A binder for this site on the YD repeat-containing protein from Pseudomonadota faces a mixed chemical problem. Greasy side chains lie across strands and loops, interspersed with charges and exposed backbone, and covering the first kind of group risks stripping water from the others without offering them new partners.

The target sequence is: MSEMNEAPNVEECRYFLSCSGVRLPLKLLGPLEASELMNRNTYFRATYDAEGRIISCEKLVYGEVELRHDYAYGADGALVRARIAMGEDVSEIDCGADGVPLRS

The starting design, an 87-residue minibinder that meets it with its second and third helices, is: GMEEFLRELEELKKEFEELVKDFLEKYPDPPAYGKYVIKFLQAELRKFRAEIEEREDEEFLRQRLRELREIVEEIREVFREILEAKQ

A model of the two together, with the target as the first chain:
């Protein structure tokens, strides 16, 4: 029964109605409480690091993950890589090399 | 009504198709991010059609329409930025 071993875990799971735009990382909209998920066929589930930066998000449709993003940040806090899965299509995006327009 | 939403959807699809056509003429094999953006909006447009057919609440549909319009405008900007970075 080890309660405390490190700083509080950085991954938080939050839920949202939808997303806005296409720039990375995605902007999620319409916060939901976990209790509200039972009433919805479609919603987003996201995790965050200790600094409050989104590190993953998933779009769930009827209990299945339809879209998943995973984000990696550099030492300066800039997004450096994203892994995007849309069904069977998986893209590895190097934000420095692939000309990715980022939210600023 | 629902007919208004279907009309707006068709206008958005036409606008998006023109954006994609122009982009791919200039950059036939775009970077992975450009390809993702195209696939993403295609999926979102199909979802909006389904939401209309399921007769979702009109306020919900109007919010979704606003979100889709923002996505289309952002894609226009993103395509421009990708083309500028090509040099």
């Amino acid at each position: 029964m080890s309660e405390m071993n490190e700083a509080p875990n950085v991954e938080e799971c939050r839920y949202f109605l939808s997303c806005s735009g296409v720039r990375l990382p995605l902007k999620l909209l319409g916060p939901l409480e976990a209790s509200e998920l039972m009433n919805r066929n479609t919603y987003f589930r996201a995790t965050y690091d200790a600094e409050g930066r989104i590190i993953s998000c998933e779009k769930l449709v009827y209990g299945e993950v339809e879209l998943r993003h995973d984000y990696a940040y550099g030492a300066d806090g800039a997004l450096v890589r994203a892994r995007i899965a849309m069904g069977e299509d998986v893209s590895e995006i190097d934000c420095g090399a692939d000309g990715v327009p980022l939210r600023s | 009504g629902m007919e208004e939403f279907l009309r707006e959807l068709e206008e958005l699809k036409k606008e998006f198709e023109e954006l994609v056509k122009d982009f791919l003429e200039k950059y036939p094999d775009p970077p992975a991010y450009g390809k993702y953006v195209i696939k993403f909006l295609q999926a979102e447009l199909r979802k909006f059609r389904a939401e209309i057919e399921e007769r979702e609440d009109e306020e919900f549909l109007r919010q979704r329409l606003r979100e889709l319009r923002e996505i289309v405008e952002e894609i226009r900007e993103v395509f421009r930025e990708i083309l500028e970075a090509k040099q």

All structures and binding outcomes here come from computational prediction, not from measurement. Each mutation is made in the incumbent, the best binder so far, and judged against it.

Assume Tyr33→Gln is introduced. Is binding predicted to drop? Yes, it is predicted to drop. On helix 2, the tyrosine hydrogen-bonds to the backbone of target Val22 and rests against target Leu24, Ile93, Val100 and Pro101. Glutamine only grazes target Ile93 and Leu102, suggesting that a slim polar side chain cannot cover this nonpolar patch as a ring does.

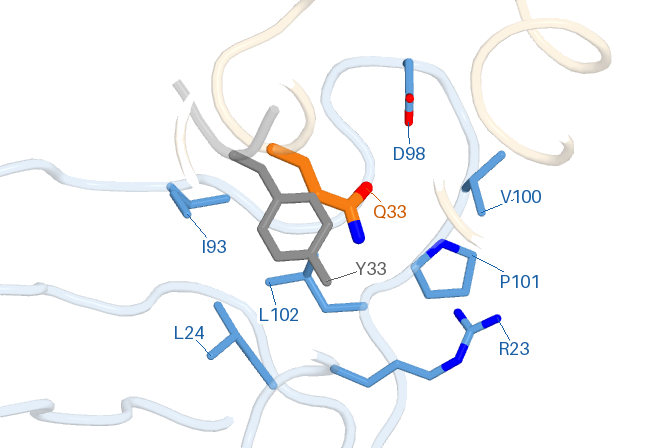
Tyr33→Gln, with the old side chain gray, the new one orange and target residues, including Leu24, Ile93 and Pro101, blue. Throughout, dashed lines are the polar contacts of just the one model drawn; a bond that most other predictions lack is treated as absent in the text.

Is binding impaired by Glu74→Trp? Yes, severely, according to the prediction. This helix 3 glutamate lies along the target loop from Gly21 to Arg23, hydrogen-bonding to its backbone and forming a salt bridge with Arg23. The mutant cannot be placed reliably on the target, probably because a bulky indole cannot reproduce the carboxylate's bonds.

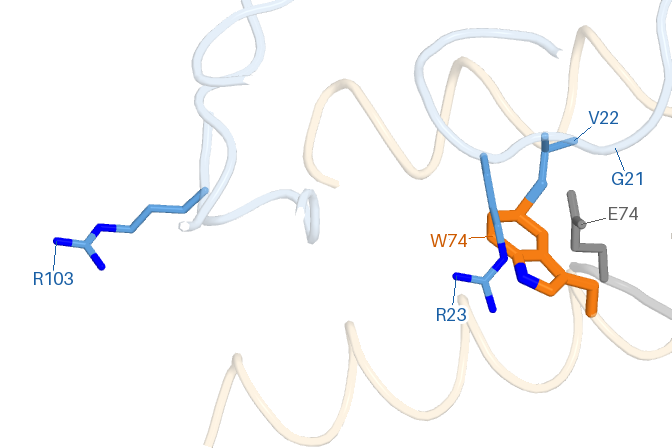
Glu74→Trp beside target Gly21, Val22 and Arg23.

Does Phe40→His render the binder less effective? No, it is predicted to be about equally effective, and the incumbent stays. Either ring on helix 2 contacts target Val22, while contacts elsewhere are both gained and lost. The position appears to tolerate a more polar ring.

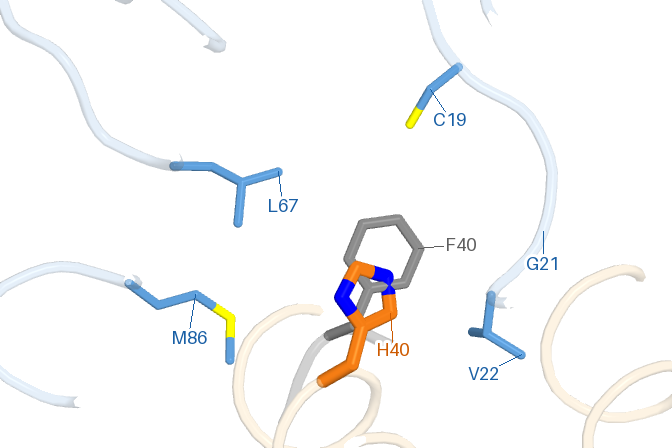
Phe40→His among target Cys19, Val22 and Leu67.

Does the Tyr33→Lys mutant represent an improvement? No, it is a large predicted regression. The tyrosine's contacts around target Ile93 and Pro101 give way to a complex with no dependable arrangement. Like glutamine, lysine lacks the ring, and bringing a charge to a nonpolar patch may add to the cost.

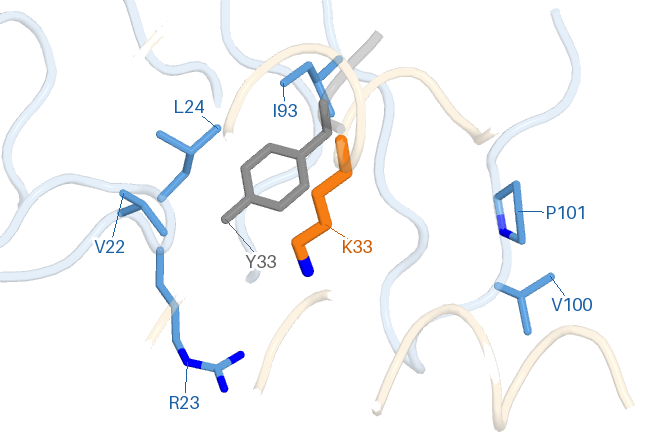
Tyr33→Lys with target Val22, Ile93, Val100 and Pro101.

Suppose the budget covers only mutants that improve binding. Does Tyr36→Phe qualify? It does: predicted binding goes up, and this mutant becomes the incumbent. The helix 2 ring loses its hydrogen bond and packing with target His69 but stays against target Ile84 and Met86, while binder Ala85 gains contact with target Asp98. The ring's greasy neighbors may suit it better without the hydroxyl.

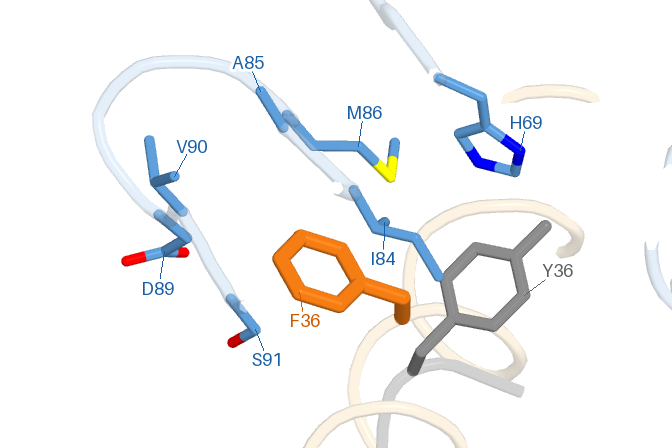
Tyr36→Phe near target His69, Ile84 and Met86.

If Lys39→Ser is introduced, is binding expected to fall? Yes, it is expected to fall. From helix 2, lysine lays its chain against target Met86 and forms a salt bridge with target Asp89. Serine scarcely reaches Met86 and has no charge to offer, which likely explains the loss.

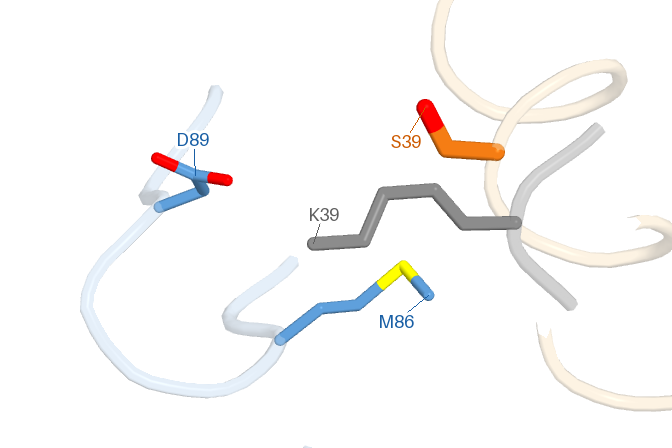
Lys39→Ser opposite target Met86 and Asp89.

Does Val78→Ile impair binding? Yes, predicted binding is greatly impaired. Valine on helix 3 touches target Arg23 and Pro101, whereas isoleucine keeps only Arg23. Binder Glu67 and Glu74 also lose hydrogen bonds, to target Ser18 and the Arg23 backbone respectively, and binder Ile75 leaves target Val22. One extra carbon may be enough to unseat the helix from this loop.

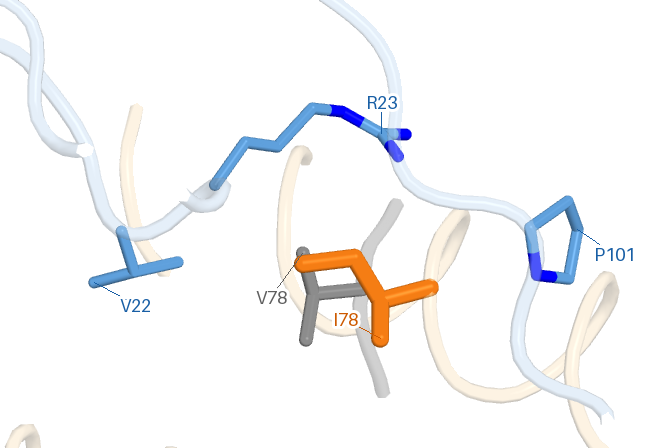
Val78→Ile with target Val22, Arg23 and Pro101.

Does Glu81→Gln make the binder less effective? Yes, it is modelled as less effective. On helix 3, a salt bridge to target Arg23 becomes a neutral hydrogen bond, and new contact with target Pro101 does not compensate. Since the side chains are similar in shape, charge seems to be what matters.

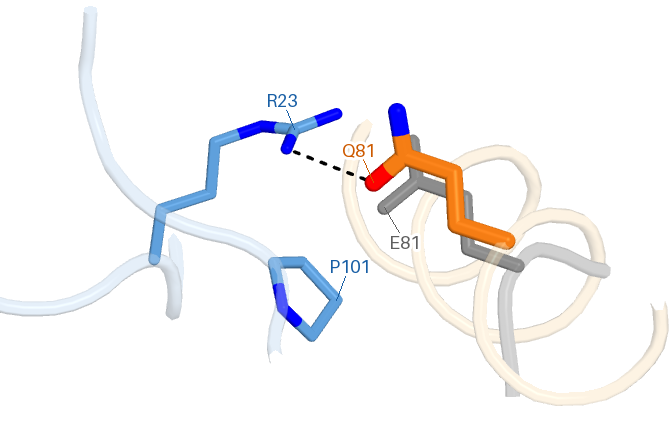
Glu81→Gln beside target Arg23 and Pro101.

Is the Val37→Ala mutant an improvement? Yes, it is a large predicted improvement, and it joins Tyr36→Phe in the incumbent. Alanine on helix 2 still touches target Val22, which binder Phe36 now reaches too. Binder Tyr33 trades target Leu24 and its hydrogen bond to the Val22 backbone for contacts with target Gly99 and Val100. The smaller side chain plausibly lets the neighboring rings settle into a better fit.

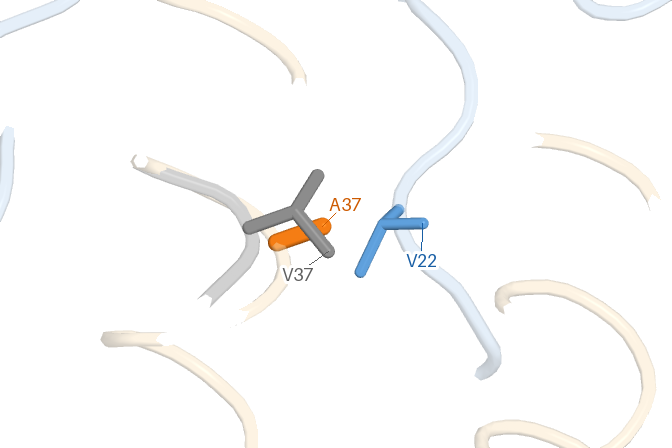
Val37→Ala next to target Val22.

With Ala37 in the binder, does Lys39→Ser merit a budget reserved for improvements? It does not: predicted binding goes down sharply. Lysine's packing against target Met86 and salt bridge to target Asp89 vanish, and serine makes no lasting contact. Binder Phe40 also loses target Leu67, so the lysine may help steady this stretch of helix.

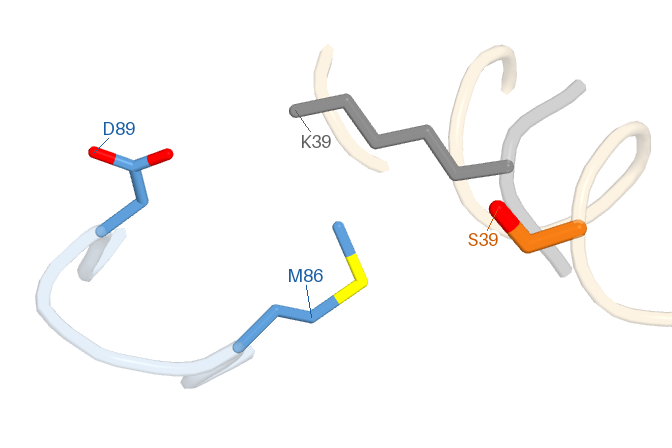
Lys39→Ser with target Met86 and Asp89.

Assume Ile82→Leu is made. Is binding predicted to weaken? Yes, it is predicted to weaken. Both isomers merely brush target Gly99 from helix 3, so their own contacts do not explain the result. The effect may be indirect, since binder Tyr33 loses target Gly99 and binder Ala85 loses target Asp98.

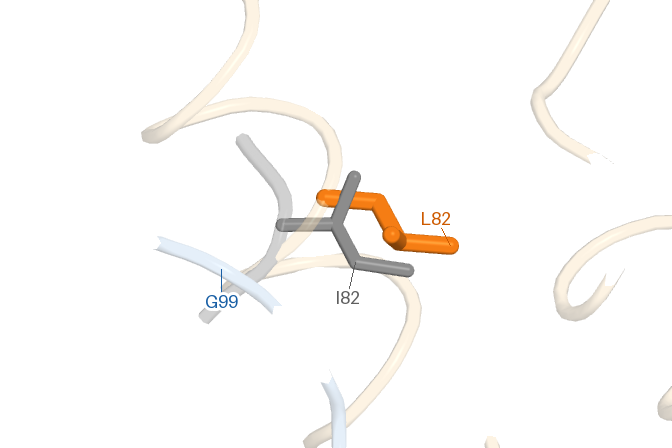
Ile82→Leu near target Gly99.

Is binding harmed by Ala43→Met? Yes, computed binding is weaker. Alanine on helix 2 hardly reaches target Lys59, Glu66 and Met86, while methionine presses against the last two. More contact is no benefit here, perhaps because a long nonpolar side chain crowds a carboxylate that prefers water.

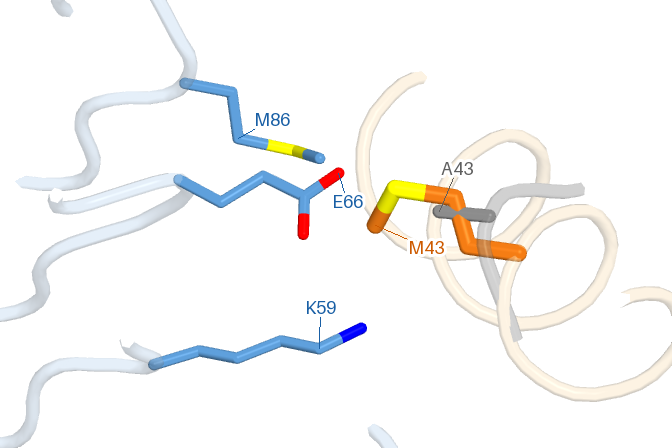
Ala43→Met among target Lys59, Glu66 and Met86.

Does Ala37→Ile leave the binder less effective? Yes, less effective in the prediction. Isoleucine retains contact with target Val22, but binder Phe36 loses it, and binder Tyr33 returns from target Gly99 to target Leu24 and the Val22 backbone. This resembles the arrangement with valine, supporting the idea that branched side chains take up too much room here.

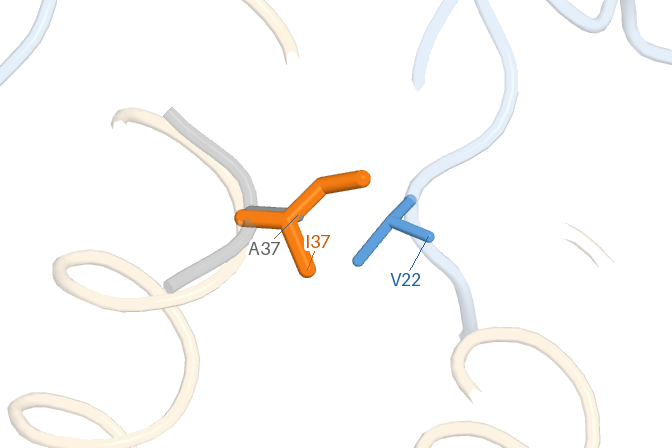
Ala37→Ile next to target Val22.

Does the Glu67→Tyr mutant improve on the incumbent? No, predicted binding suffers a major setback. The helix 3 glutamate hydrogen-bonds to target Ser18, whereas tyrosine bonds to the backbone of target Cys19. Binder Ala37 and Phe40 lose target Val22 and Leu67 respectively, suggesting that accommodating the ring disturbs the neighboring helix.

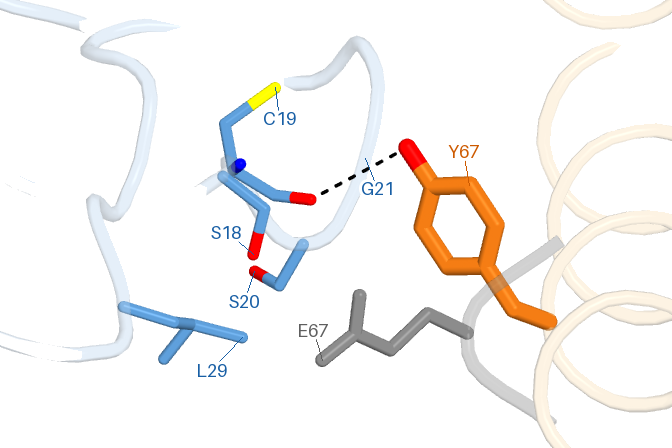
Glu67→Tyr along target Ser18, Cys19, Ser20 and Gly21.

If only gains in binding are worth funding, does Glu54→Arg qualify? It does not: binding is predicted to fall steeply. Glutamate on helix 2 only skims target Tyr62, and arginine finds no consistent partner. Contact with target Leu67 passes from binder Phe40 to Phe36. The charge reversal may matter, but the contacts do not explain so large a loss.

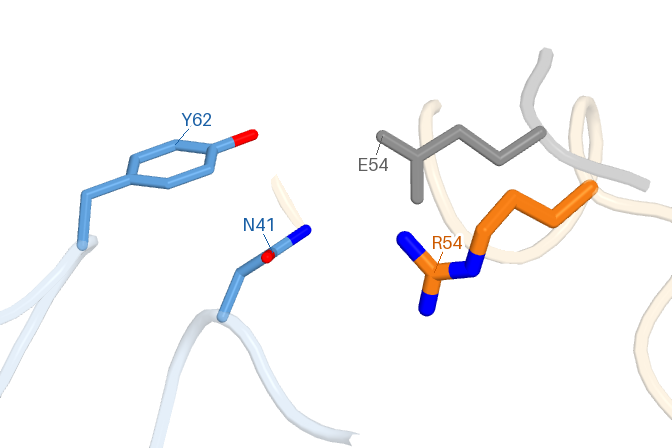
Glu54→Arg near target Asn41 and Tyr62.

Suppose Glu74→Leu is introduced. Is binding predicted to drop? Yes, it is predicted to drop a long way. Glutamate hydrogen-bonds to the backbone of target Val22 and Arg23, while the mutant has no trustworthy bound position. Leucine is much smaller than tryptophan yet also fares badly, pointing to the missing carboxylate as the likely common cause.

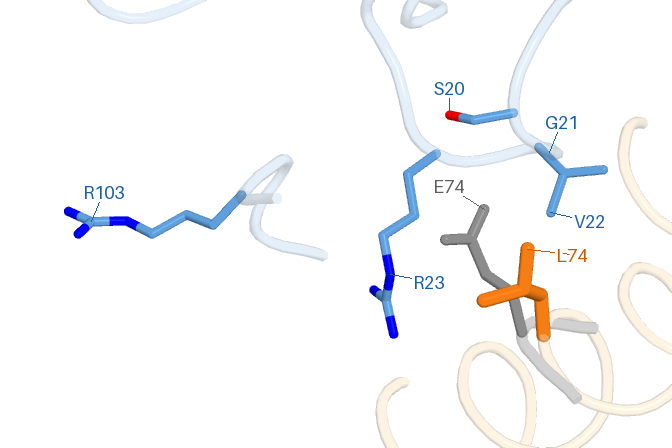
Glu74→Leu beside target Gly21, Val22 and Arg23.

The best design overall carries Tyr36→Phe + Val37→Ala and is predicted to bind far better than the start, with a confidently modelled interface.

Its sequence is: GMEEFLRELEELKKEFEELVKDFLEKYPDPPAYGKFAIKFLQAELRKFRAEIEEREDEEFLRQRLRELREIVEEIREVFREILEAKQ

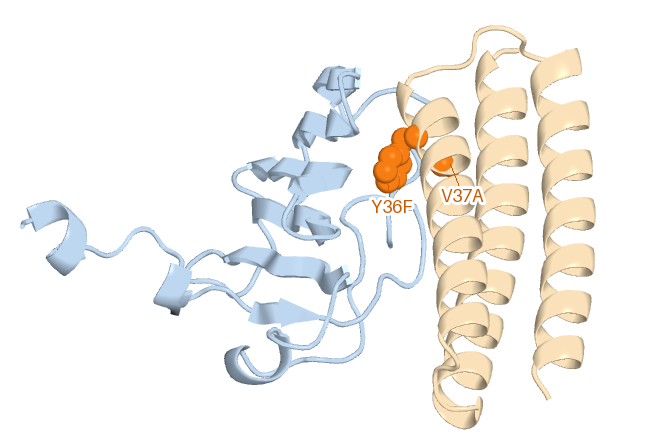
The final complex, with the target pale blue, the binder pale orange and the side chains from Tyr36→Phe + Val37→Ala as orange spheres.

The predictions favor a closely fitted nonpolar core on the binder's helix 2. Tyr33 covers target Ile93 and Gly99 to Pro101, Phe36 lies over target Val22, Ile84 and Met86, and a small Ala37 appears to leave room around target Val22. Binder position 40 accepts either phenylalanine or histidine, at least in the starting design.

Around that core, they favor matched polar partners. The binder's Glu74 offers a carboxylate to the backbone of target Val22 and Arg23, Glu67 bonds to target Ser18, Lys39 pairs with target Asp89, and Glu81 pairs with target Arg23. Binder Glu54 and Ile82 are worth keeping, though the reasons are unclear. The predictions argue against removing these charges, replacing the binder's Tyr33 ring with a flexible polar chain, or adding bulk at binder positions 37, 43 and 78, even where doing so creates new contacts.